# Reading a Binder Interface on Ribonuclease VapC

The target is Ribonuclease VapC from Deinococcus; the sequence shown may be one domain of it.

Target sequence: MIRLLLDTDTISLAVRGEGAVRRHLAATPLTELAVSSVTLMELEFGLSLKPARRAAVEAALSLWLPQVTVLDYGPQDALITAHIRVALRQQGQPTQPYDLLNAGMALARGLMLVTHNTREYERVDGLRLADWMGDTI

Starting binder, a minibinder: SITLMELIFRVGENVDDLFVAAEEGDEDAAESIADDLEEDAKKFSKSQLRRLLKQIKKGRGNPIVDRVIRAVEERL

Structure prediction before any mutation:
């Protein structure tokens, strides 16, 4: 059912019309898409900073988000996030903890993380990634 | 044919472009964008129209923005 977890940057790229992101979004059934409650927080924080094109972002999200599944970040997501954080620290590659919350959820729930920041996440064992900026998967 | 997602993103861009054109006093651009928004609004449910209306009202006070507000309200 839910298959894909979209991160904040992917949603921002969709709103800006960058790369192939809108084509992938249009080709993907809404029933397969989710955003986390963490992503909702990041979107609201970003909008509160009054970015360029704020009205475009707000209008699109107000029409789109009610149709997308929102996943609450929960205890099992947190446990997996902690394991990822320890593993990356032991590799000498600590990542900012906010970036790992969606990775932890995606791994804990067997979801594919859709992100443009694939280099940050390639080191997370078992995490499946997609980058919608390109036309291929 | 245009998908709902493509329509939503187009409408979002047009809301922002309408506010920019209105602020710049570019009446020809603002009227053209308003026409597009009013046409696209015909494709939305009442729930979507209420959500769209909340966003357009952030620009109320400009005559062309107010025109779009009234057009959306008439469909509710």
């Amino acid at each position: 059912m839910i298959r894909l977890l979209l991160d904040t940057d992917t949603i921002s790229l969709a709103v800006r019309g960058e790369g192939a992101v809108r084509r992938h979004l249009a080709a993907t059934p809404l029933t397969e898409l989710a955003v986390s409650s963490v992503t909702l927080m990041e979107l609201e924080f970003g909008l509160s900073l009054k970015p360029a094109r704020r009205a475009a972002v707000e209008a699109a999200l107000s029409l789109w988000l009610p149709q997308v599944t929102v996943l609450d970040y929960g205890p099992q997501d947190a446990l997996i996030t902690a394991h990822i954080r320890v593993a990356l620290r032991q590799q000498g590659q600590p990542t900012q903890p906010y970036d790992l919350l969606n990775a932890g959820m995606a791994l804990a729930r067997g979801l594919m993380l859709v992100t443009h920041n694939t280099r940050e996440y390639e080191r997370v064992d078992g995490l499946r990634l997609a980058d919608w900026m390109g036309d291929t998967i | 044919s245009i998908t709902l997602m493509e329509l939503i993103f187009r409408v979002g861009e047009n809301v922002d472009d309408l506010f920019v054109a209105a602020e710049e006093g570019d009446e020809d651009a603002a009227e053209s964008i308003a026409d597009d928004l009013e046409e696209d609004a015909k494709k939305f449910s009442k729930s979507q129209l209420r959500r769209l209306l909340k966003q357009i009202k952030k620009g109320r006070g400009n005559p062309i923005v107010d025109r779009v507000i009234r057009a959306v309200e008439e469909r509710l």

Nothing here was measured in a lab: the structures are computed, and each effect is called from how well a structure prediction model rates the interface between the two proteins.

## A nonpolar patch and a charged pair

The starting design is the first reference. Identify the impact of the mutation phenylalanine 9 to tyrosine, in the binder's first helix, on the binding strength of this binder.

Result: Predicted binding strength decreases, by a large margin. In the reference, the binder's Phe9 packs against the target's Ala14, Val15, Arg22, Leu25 and Ala60. With Tyr9 the model finds no pose it trusts, so there are no new contacts to read. Tyrosine is phenylalanine plus a polar hydroxyl, and a likely reason is that this mostly nonpolar patch has no good place for it. The starting design remains the reference.

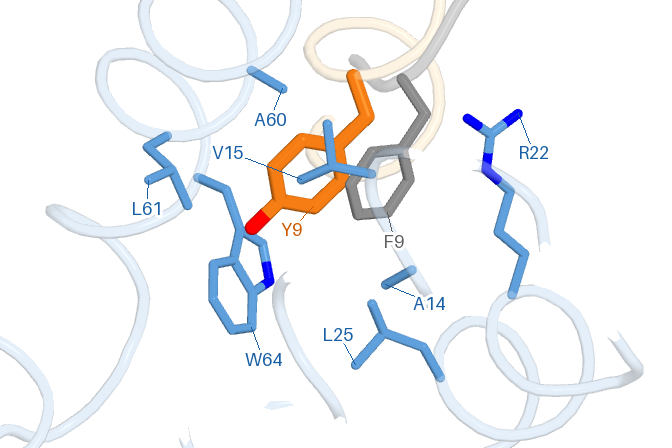
Phenylalanine 9 to tyrosine, laid onto the earlier design's pose, with the old side chain in gray, the new one in orange and target residues including Ala14, Val15, Arg22, Leu25 and Ala60 in blue. The close-ups each come from a single predicted structure, whose polar contacts are dashed; the description keeps to bonds found in a majority of the models.

Now the binder's third helix. Is lysine 58 to tyrosine deleterious to binding of the target?

Result: Yes, deleterious, and the predicted loss is large. The binder's Lys58 forms a salt bridge with the target's Glu58. Tyrosine is neutral and cannot replace that charge pairing, which may be why the variant has no reliable modelled pose. The reference is unchanged.

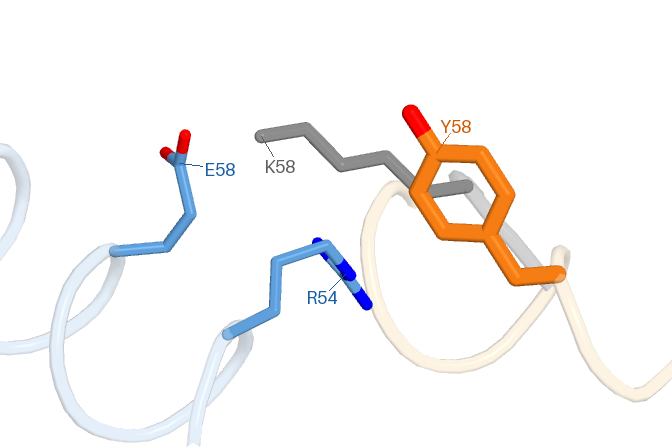
Lysine 58 to tyrosine, with target residues Arg54 and Glu58.

## Along the first helix

Two mutations come together here: glutamate 6 to glutamine and glycine 12 to alanine. For binding to the target, is this variant an upgrade or a downgrade?

Result: An upgrade, by prediction. The binder's Glu6 had packed on the target's Ala26, while Gln6 holds no steady contact. Gly12 had only grazed a group of target alanines; Ala12 now packs on Ala59 and Ala60. Elsewhere, the binder's Ile8 loses Ala60 and Val15 loses Ala59. The added methyl at position 12 may help by filling space beside small residues, but the two mutations were not separated, so neither can claim the gain. This variant becomes the reference.

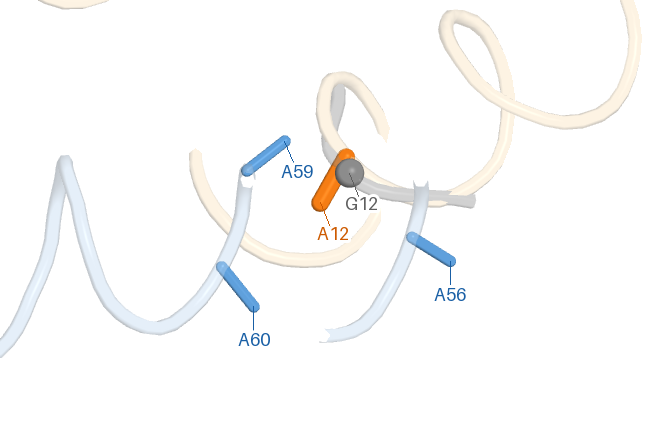
Glycine 12 to alanine, with target residues Ala56, Ala59 and Ala60.

Could isoleucine 8 to tyrosine, together with glutamate 13 to tyrosine, weaken the interaction with the target?

Result: Yes, it likely weakens it, with a large predicted drop. In the reference, the binder's Ile8 packs on the target's Leu63 and Trp64. Glu13 makes a salt bridge with the target's Arg22, and its backbone hydrogen-bonds to Arg53. The double variant has no dependable pose. Losing the negative charge beside Arg22 is one plausible cause, though the larger, more polar residue at position 8 may matter as well. The reference stays.

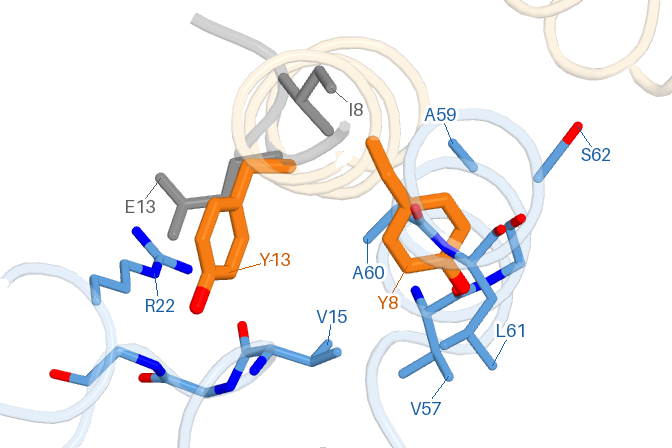
Isoleucine 8 and glutamate 13, both to tyrosine, laid onto the earlier design's pose, with target residues including Arg22, Ala60 and Leu61.

Identify the impact of aspartate 17 to tyrosine on the binding strength of this binder.

Result: Predicted binding strength decreases, plainly but not drastically. The binder's Asp17 has a salt bridge with the target's Arg53. Tyr17 still packs on that arginine, and the binder's Val15 regains contact with Ala59. Those contacts apparently do not make up for the lost pairing of opposite charges. The reference keeps Asp17.

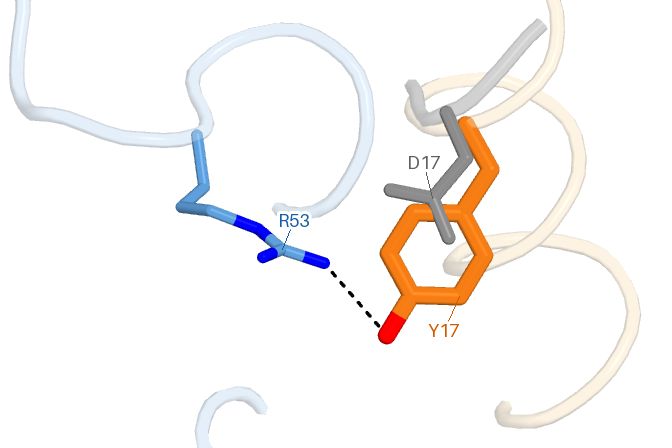
Aspartate 17 to tyrosine, with target residue Arg53.

Is alanine 12 to lysine deleterious to binding of the target?

Result: Yes, deleterious, and strongly so in the prediction. Ala12 on the binder sits against the target's Ala59 and Ala60. Lysine is long and charged, probably a poor match for a spot lined by small nonpolar side chains, and the model cannot place the variant with confidence. Ala12 is retained.

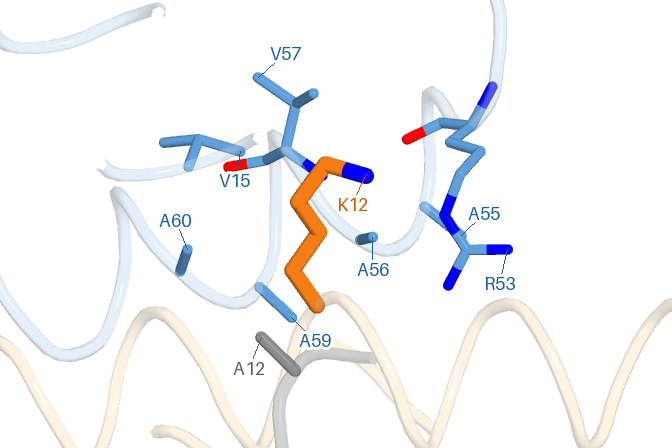
Alanine 12 to lysine, laid onto the earlier design's pose, with target residues including Arg53, Ala56, Ala59 and Ala60.

Phenylalanine 9 to tyrosine returns, this time in a reference that carries Gln6 and Ala12. For binding to the target, is the variant an upgrade or a downgrade?

Result: A downgrade, again a large one by prediction. The binder's Phe9 has the same five target partners as before: Ala14, Val15, Arg22, Leu25 and Ala60. Tyr9 again leaves the complex without a trustworthy pose. The changed background does not rescue it, which fits the idea that the extra hydroxyl is unwelcome here. The reference holds.

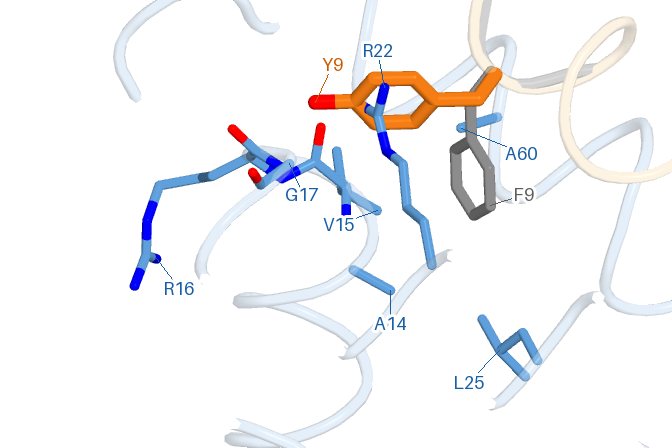
Phenylalanine 9 to tyrosine, laid onto the earlier design's pose, with target residues including Ala14, Val15, Arg22, Leu25 and Ala60.

## Isoleucine 8 and its neighbours

Could isoleucine 8 to leucine weaken the interaction with the target?

Result: Yes, it likely weakens it, and the predicted effect is large. Leu8 on the binder keeps the target's Trp64 and gains Gln67, but loses Leu63. The neighbours shift too: Met5 gains Gln67, while Phe9 gains Trp64 and gives up Ala14, Val15 and Ala60. Leucine is as nonpolar as isoleucine and the same size, so the difference is probably one of shape, felt most in the contacts of Phe9. Ile8 stays in the reference.

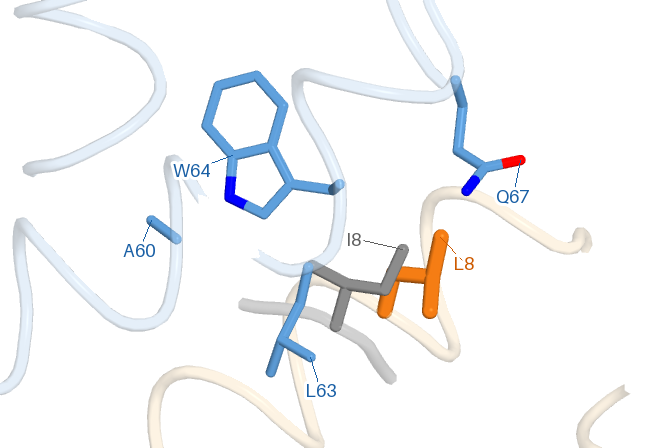
Isoleucine 8 to leucine, with target residues Ala60, Leu63, Trp64 and Gln67.

Identify the impact of alanine 12 to leucine plus glutamate 13 to leucine on the binding strength of this binder.

Result: Predicted binding strength decreases sharply. Before the change, the binder's Ala12 packs on the target's Ala59 and Ala60, and Glu13 pairs with Arg22. The double variant yields no convincing pose. Leu12 may be too bulky and Leu13 has no charge to offer Arg22; the pair cannot tell us which matters more. Neither mutation is kept.

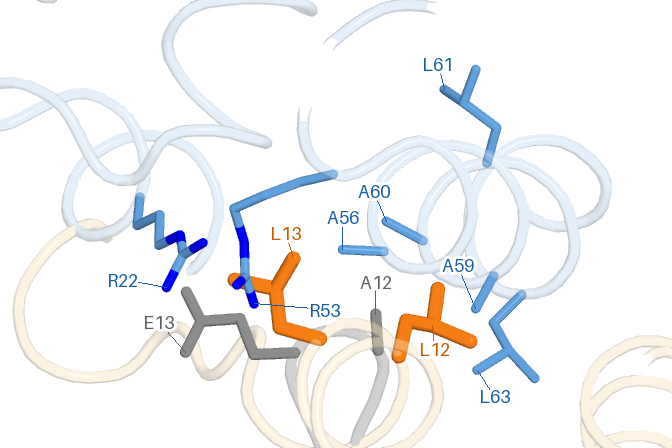
Alanine 12 and glutamate 13, both to leucine, laid onto the earlier design's pose, with target residues including Arg22, Arg53, Ala59 and Ala60.

Is phenylalanine 9 to glutamate deleterious to binding of the target?

Result: Yes, deleterious, with a large predicted loss. The nonpolar ring of the binder's Phe9 is replaced by a negatively charged chain. The target's Arg22 is nearby, but the other partners, Ala14, Val15, Leu25 and Ala60, are nonpolar. A charge is likely costly among them, and no firm pose emerges. Phe9 remains.

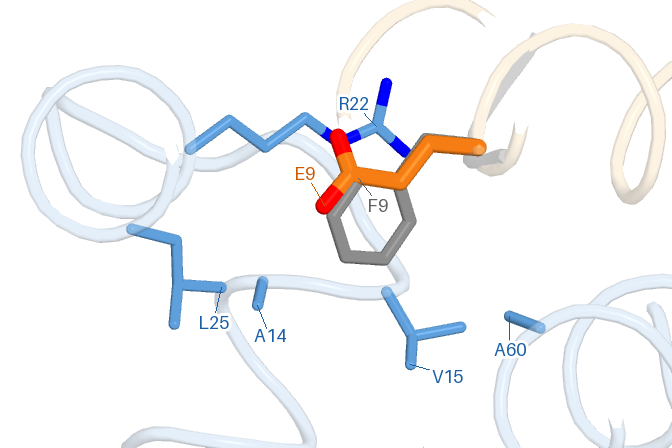
Phenylalanine 9 to glutamate, laid onto the earlier design's pose, with target residues Ala14, Val15, Arg22, Leu25 and Ala60.

For binding to the target, is the glutamate 13 to phenylalanine variant an upgrade or a downgrade?

Result: A downgrade, and a large one in the model's view. This mutation stands alone, so the effect belongs to position 13. The binder's Glu13 had its salt bridge with the target's Arg22 and a backbone hydrogen bond to Arg53; Phe13 has no confidently modelled contacts. An uncharged ring cannot pair with arginine as a carboxylate does, which probably accounts for the loss. The reference still has Glu13.

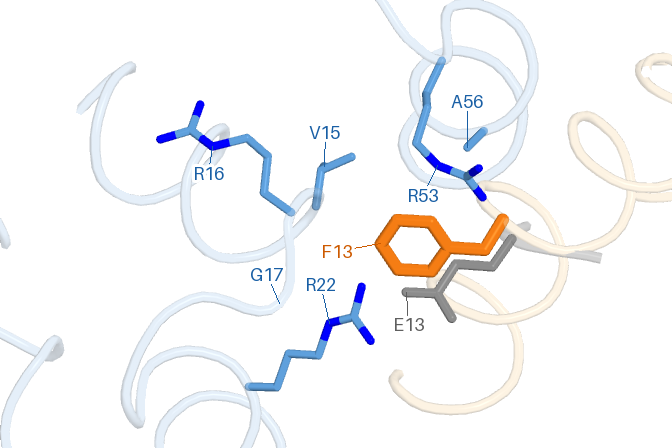
Glutamate 13 to phenylalanine, laid onto the earlier design's pose, with target residues including Arg22, Arg53 and Ala56.

## The arginine side and the third helix

Could glutamate 13 to aspartate weaken the interaction with the target?

Result: Unlikely; it should strengthen it, according to the prediction. The negative charge is kept on a shorter side chain. Asp13 on the binder forms salt bridges with both Arg22 and Arg53 of the target, where Glu13 had one with Arg22 alone. The binder's Val15 also regains Ala59. Reaching two positive charges instead of one is a reasonable explanation. Asp13 joins the reference.

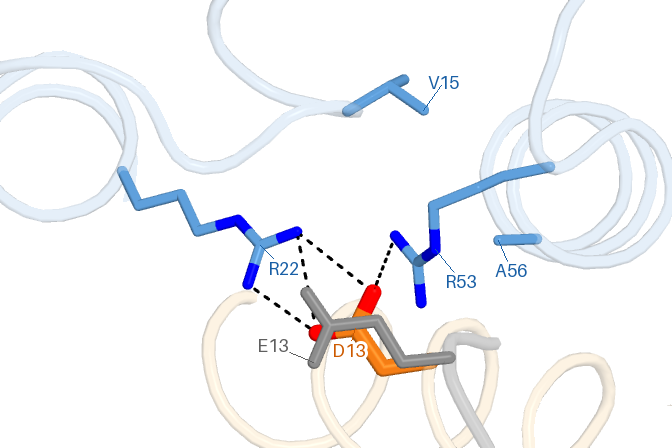
Glutamate 13 to aspartate, with target residues Val15, Arg22, Arg53 and Ala56.

Identify the impact of phenylalanine 19 to tyrosine, in the first helix, with glutamine 48 to leucine, in the third, on the binding strength of this binder.

Result: Predicted binding strength decreases, by a plain margin. Yet the binder's Tyr19 packs on the target's Ala55 just as Phe19 did, and Leu48 packs on Leu63, which Gln48 had only brushed. The contacts do not explain the decline, and the pair does not show which mutation causes it. The reference is unchanged.

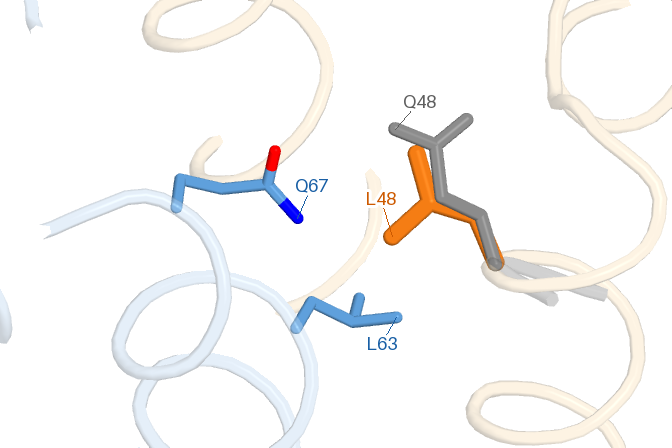
Glutamine 48 to leucine, with target residues Leu63 and Gln67.

Is aspartate 13 to arginine, combined with glutamine 55 to phenylalanine, deleterious to binding of the target?

Result: Yes, deleterious, with a large predicted loss. The binder's Asp13 pairs with the target's Arg22 and Arg53, and Gln55 packs on Glu58, Ala59 and Ser62. The variant has no secure pose. Arg13 would set a positive charge against two others, a likely source of repulsion, but the part played by Phe55 is unknown. Both original residues stay.

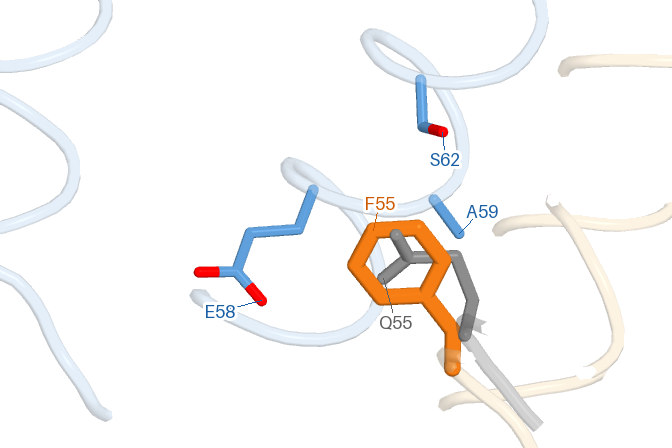
Glutamine 55 to phenylalanine, with target residues Glu58, Ala59 and Ser62.

Phenylalanine 9 to tyrosine now comes with leucine 52 to phenylalanine in the third helix. For binding to the target, is the variant an upgrade or a downgrade?

Result: A downgrade, predicted to be large. The binder's Leu52 only skims the target's Leu63, whereas Phe9 is in the middle of its usual five partners. No reliable pose survives the double change. Tyr9 had the same result alone, so it may suffice as the cause; Phe52 cannot be judged from this. The reference carries on as it was.

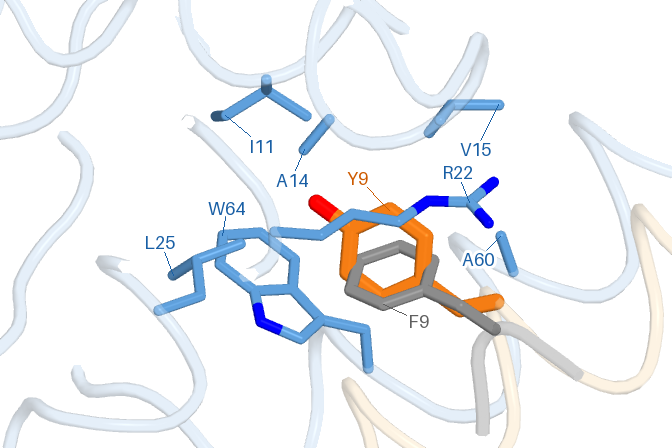
Phenylalanine 9 to tyrosine, laid onto the earlier design's pose, with target residues including Ala14, Val15, Arg22, Leu25, Ala60 and Trp64.

Could aspartate 17 to tyrosine, together with arginine 51 to glutamine, weaken the interaction with the target?

Result: Yes, it likely weakens it, to a plain but not extreme degree. Tyr17 on the binder loses the salt bridge with the target's Arg53 and hardly meets it. The binder's Arg51 had packed on Pro66 and hydrogen-bonded to the backbone of Ser62; Gln51 keeps a hydrogen bond to Ser62 but not the Pro66 contact. The missing charge at position 17 probably contributes, as it did alone, while the share due to Gln51 is unclear. Neither mutation is adopted.

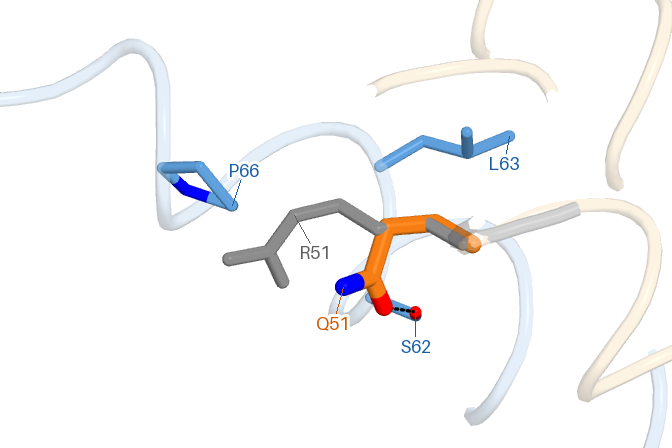
Arginine 51 to glutamine, with target residues Ser62, Leu63 and Pro66.

## Where the two helices meet tryptophan 64 and leucine 63

Identify the impact of methionine 5 to threonine plus glutamine 48 to threonine on the binding strength of this binder.

Result: Predicted binding strength increases. Met5 on the binder had touched the target's Leu25, Ala26, Leu30, Trp64 and Gln67. Thr5 keeps only Leu25 and Trp64, but adds a hydrogen bond to Trp64. Thr48 packs on Leu63, the binder's Leu52 now does too, Ile8 gains Gln67 and Phe9 gains Trp64; Val15 loses Ala59. The new hydrogen bond may offset the smaller nonpolar surface at position 5, though the credit cannot be divided between the two mutations. This variant is the new reference.

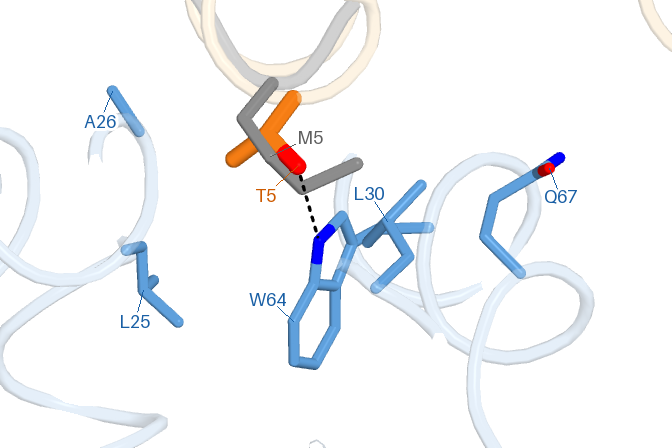
Methionine 5 to threonine, with target residues Leu25, Ala26, Leu30, Trp64 and Gln67.

Is aspartate 13 to asparagine, with leucine 52 to tryptophan, deleterious to binding of the target?

Result: Yes, deleterious, and the predicted loss is large. Asn13 is close in size to the binder's Asp13 but has no negative charge for the target's Arg22 and Arg53, a probable reason for the collapse. Trp52, far larger than the leucine that packs on Leu63, could also be at fault. With no confident pose, the two cannot be told apart. The reference stands.

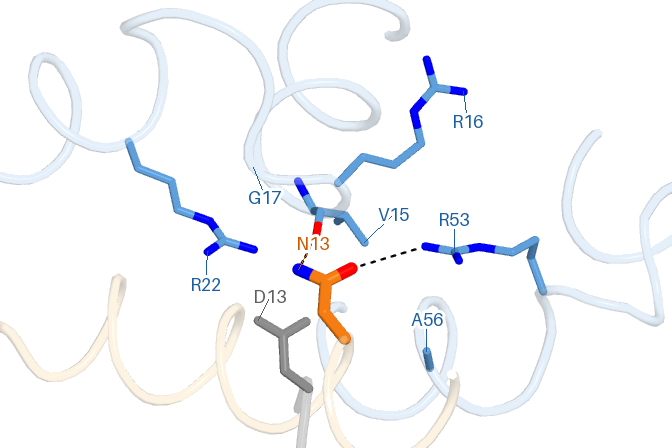
Aspartate 13 to asparagine, with target residues including Arg22, Arg53 and Ala56.

That reference is the overall best, predicted to be far better than the starting design. It carries Thr5, Gln6, Ala12, Asp13 and Thr48.

Final binder: SITLTQLIFRVADNVDDLFVAAEEGDEDAAESIADDLEEDAKKFSKSTLRRLLKQIKKGRGNPIVDRVIRAVEERL

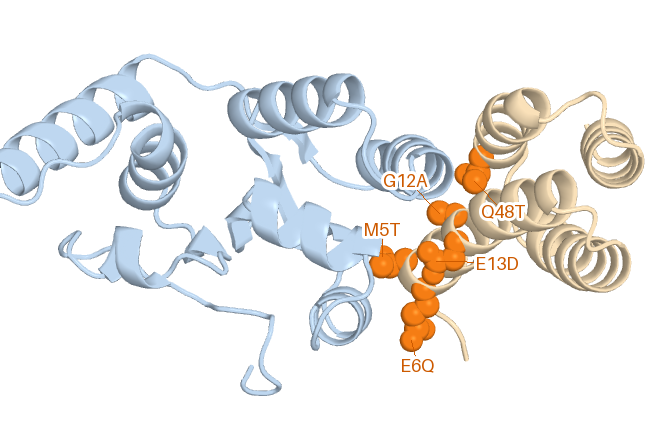
The whole final complex, with the target in pale blue, the binder in pale orange and the side chains that differ from the start as orange spheres.

## What this target wants from a binder

The predictions favor a first helix with a nonpolar core and an acidic side. At position 9 they favor phenylalanine against the target's Ala14, Val15, Leu25 and Ala60; tyrosine and glutamate both fail there. At position 8 they favor isoleucine, since even leucine costs a great deal. Position 12 seems to want something small: lysine fails alone and leucine fails in a pair, while alanine arrived in a winning pair.

Facing the target's Arg22 and Arg53, position 13 needs a negative charge, with aspartate preferred to glutamate. Every uncharged or positive replacement fares badly, although only phenylalanine was tried alone. Aspartate at 17 is also favored over tyrosine. Asp16 makes a salt bridge with Arg53 too, but was never varied.

On the third helix, lysine 58 suits the target's Glu58 and should not become tyrosine. Threonine at 5 and 48 is favored as a pair only. The evidence at 19, 51, 52 and 55 is tangled with other mutations, so keeping Phe19, Arg51, Leu52 and Gln55 is the cautious choice. Above all, avoid polar groups in the Phe9 patch, bulk or charge beside Ala59 and Ala60, and the loss of negative charge near the two arginines.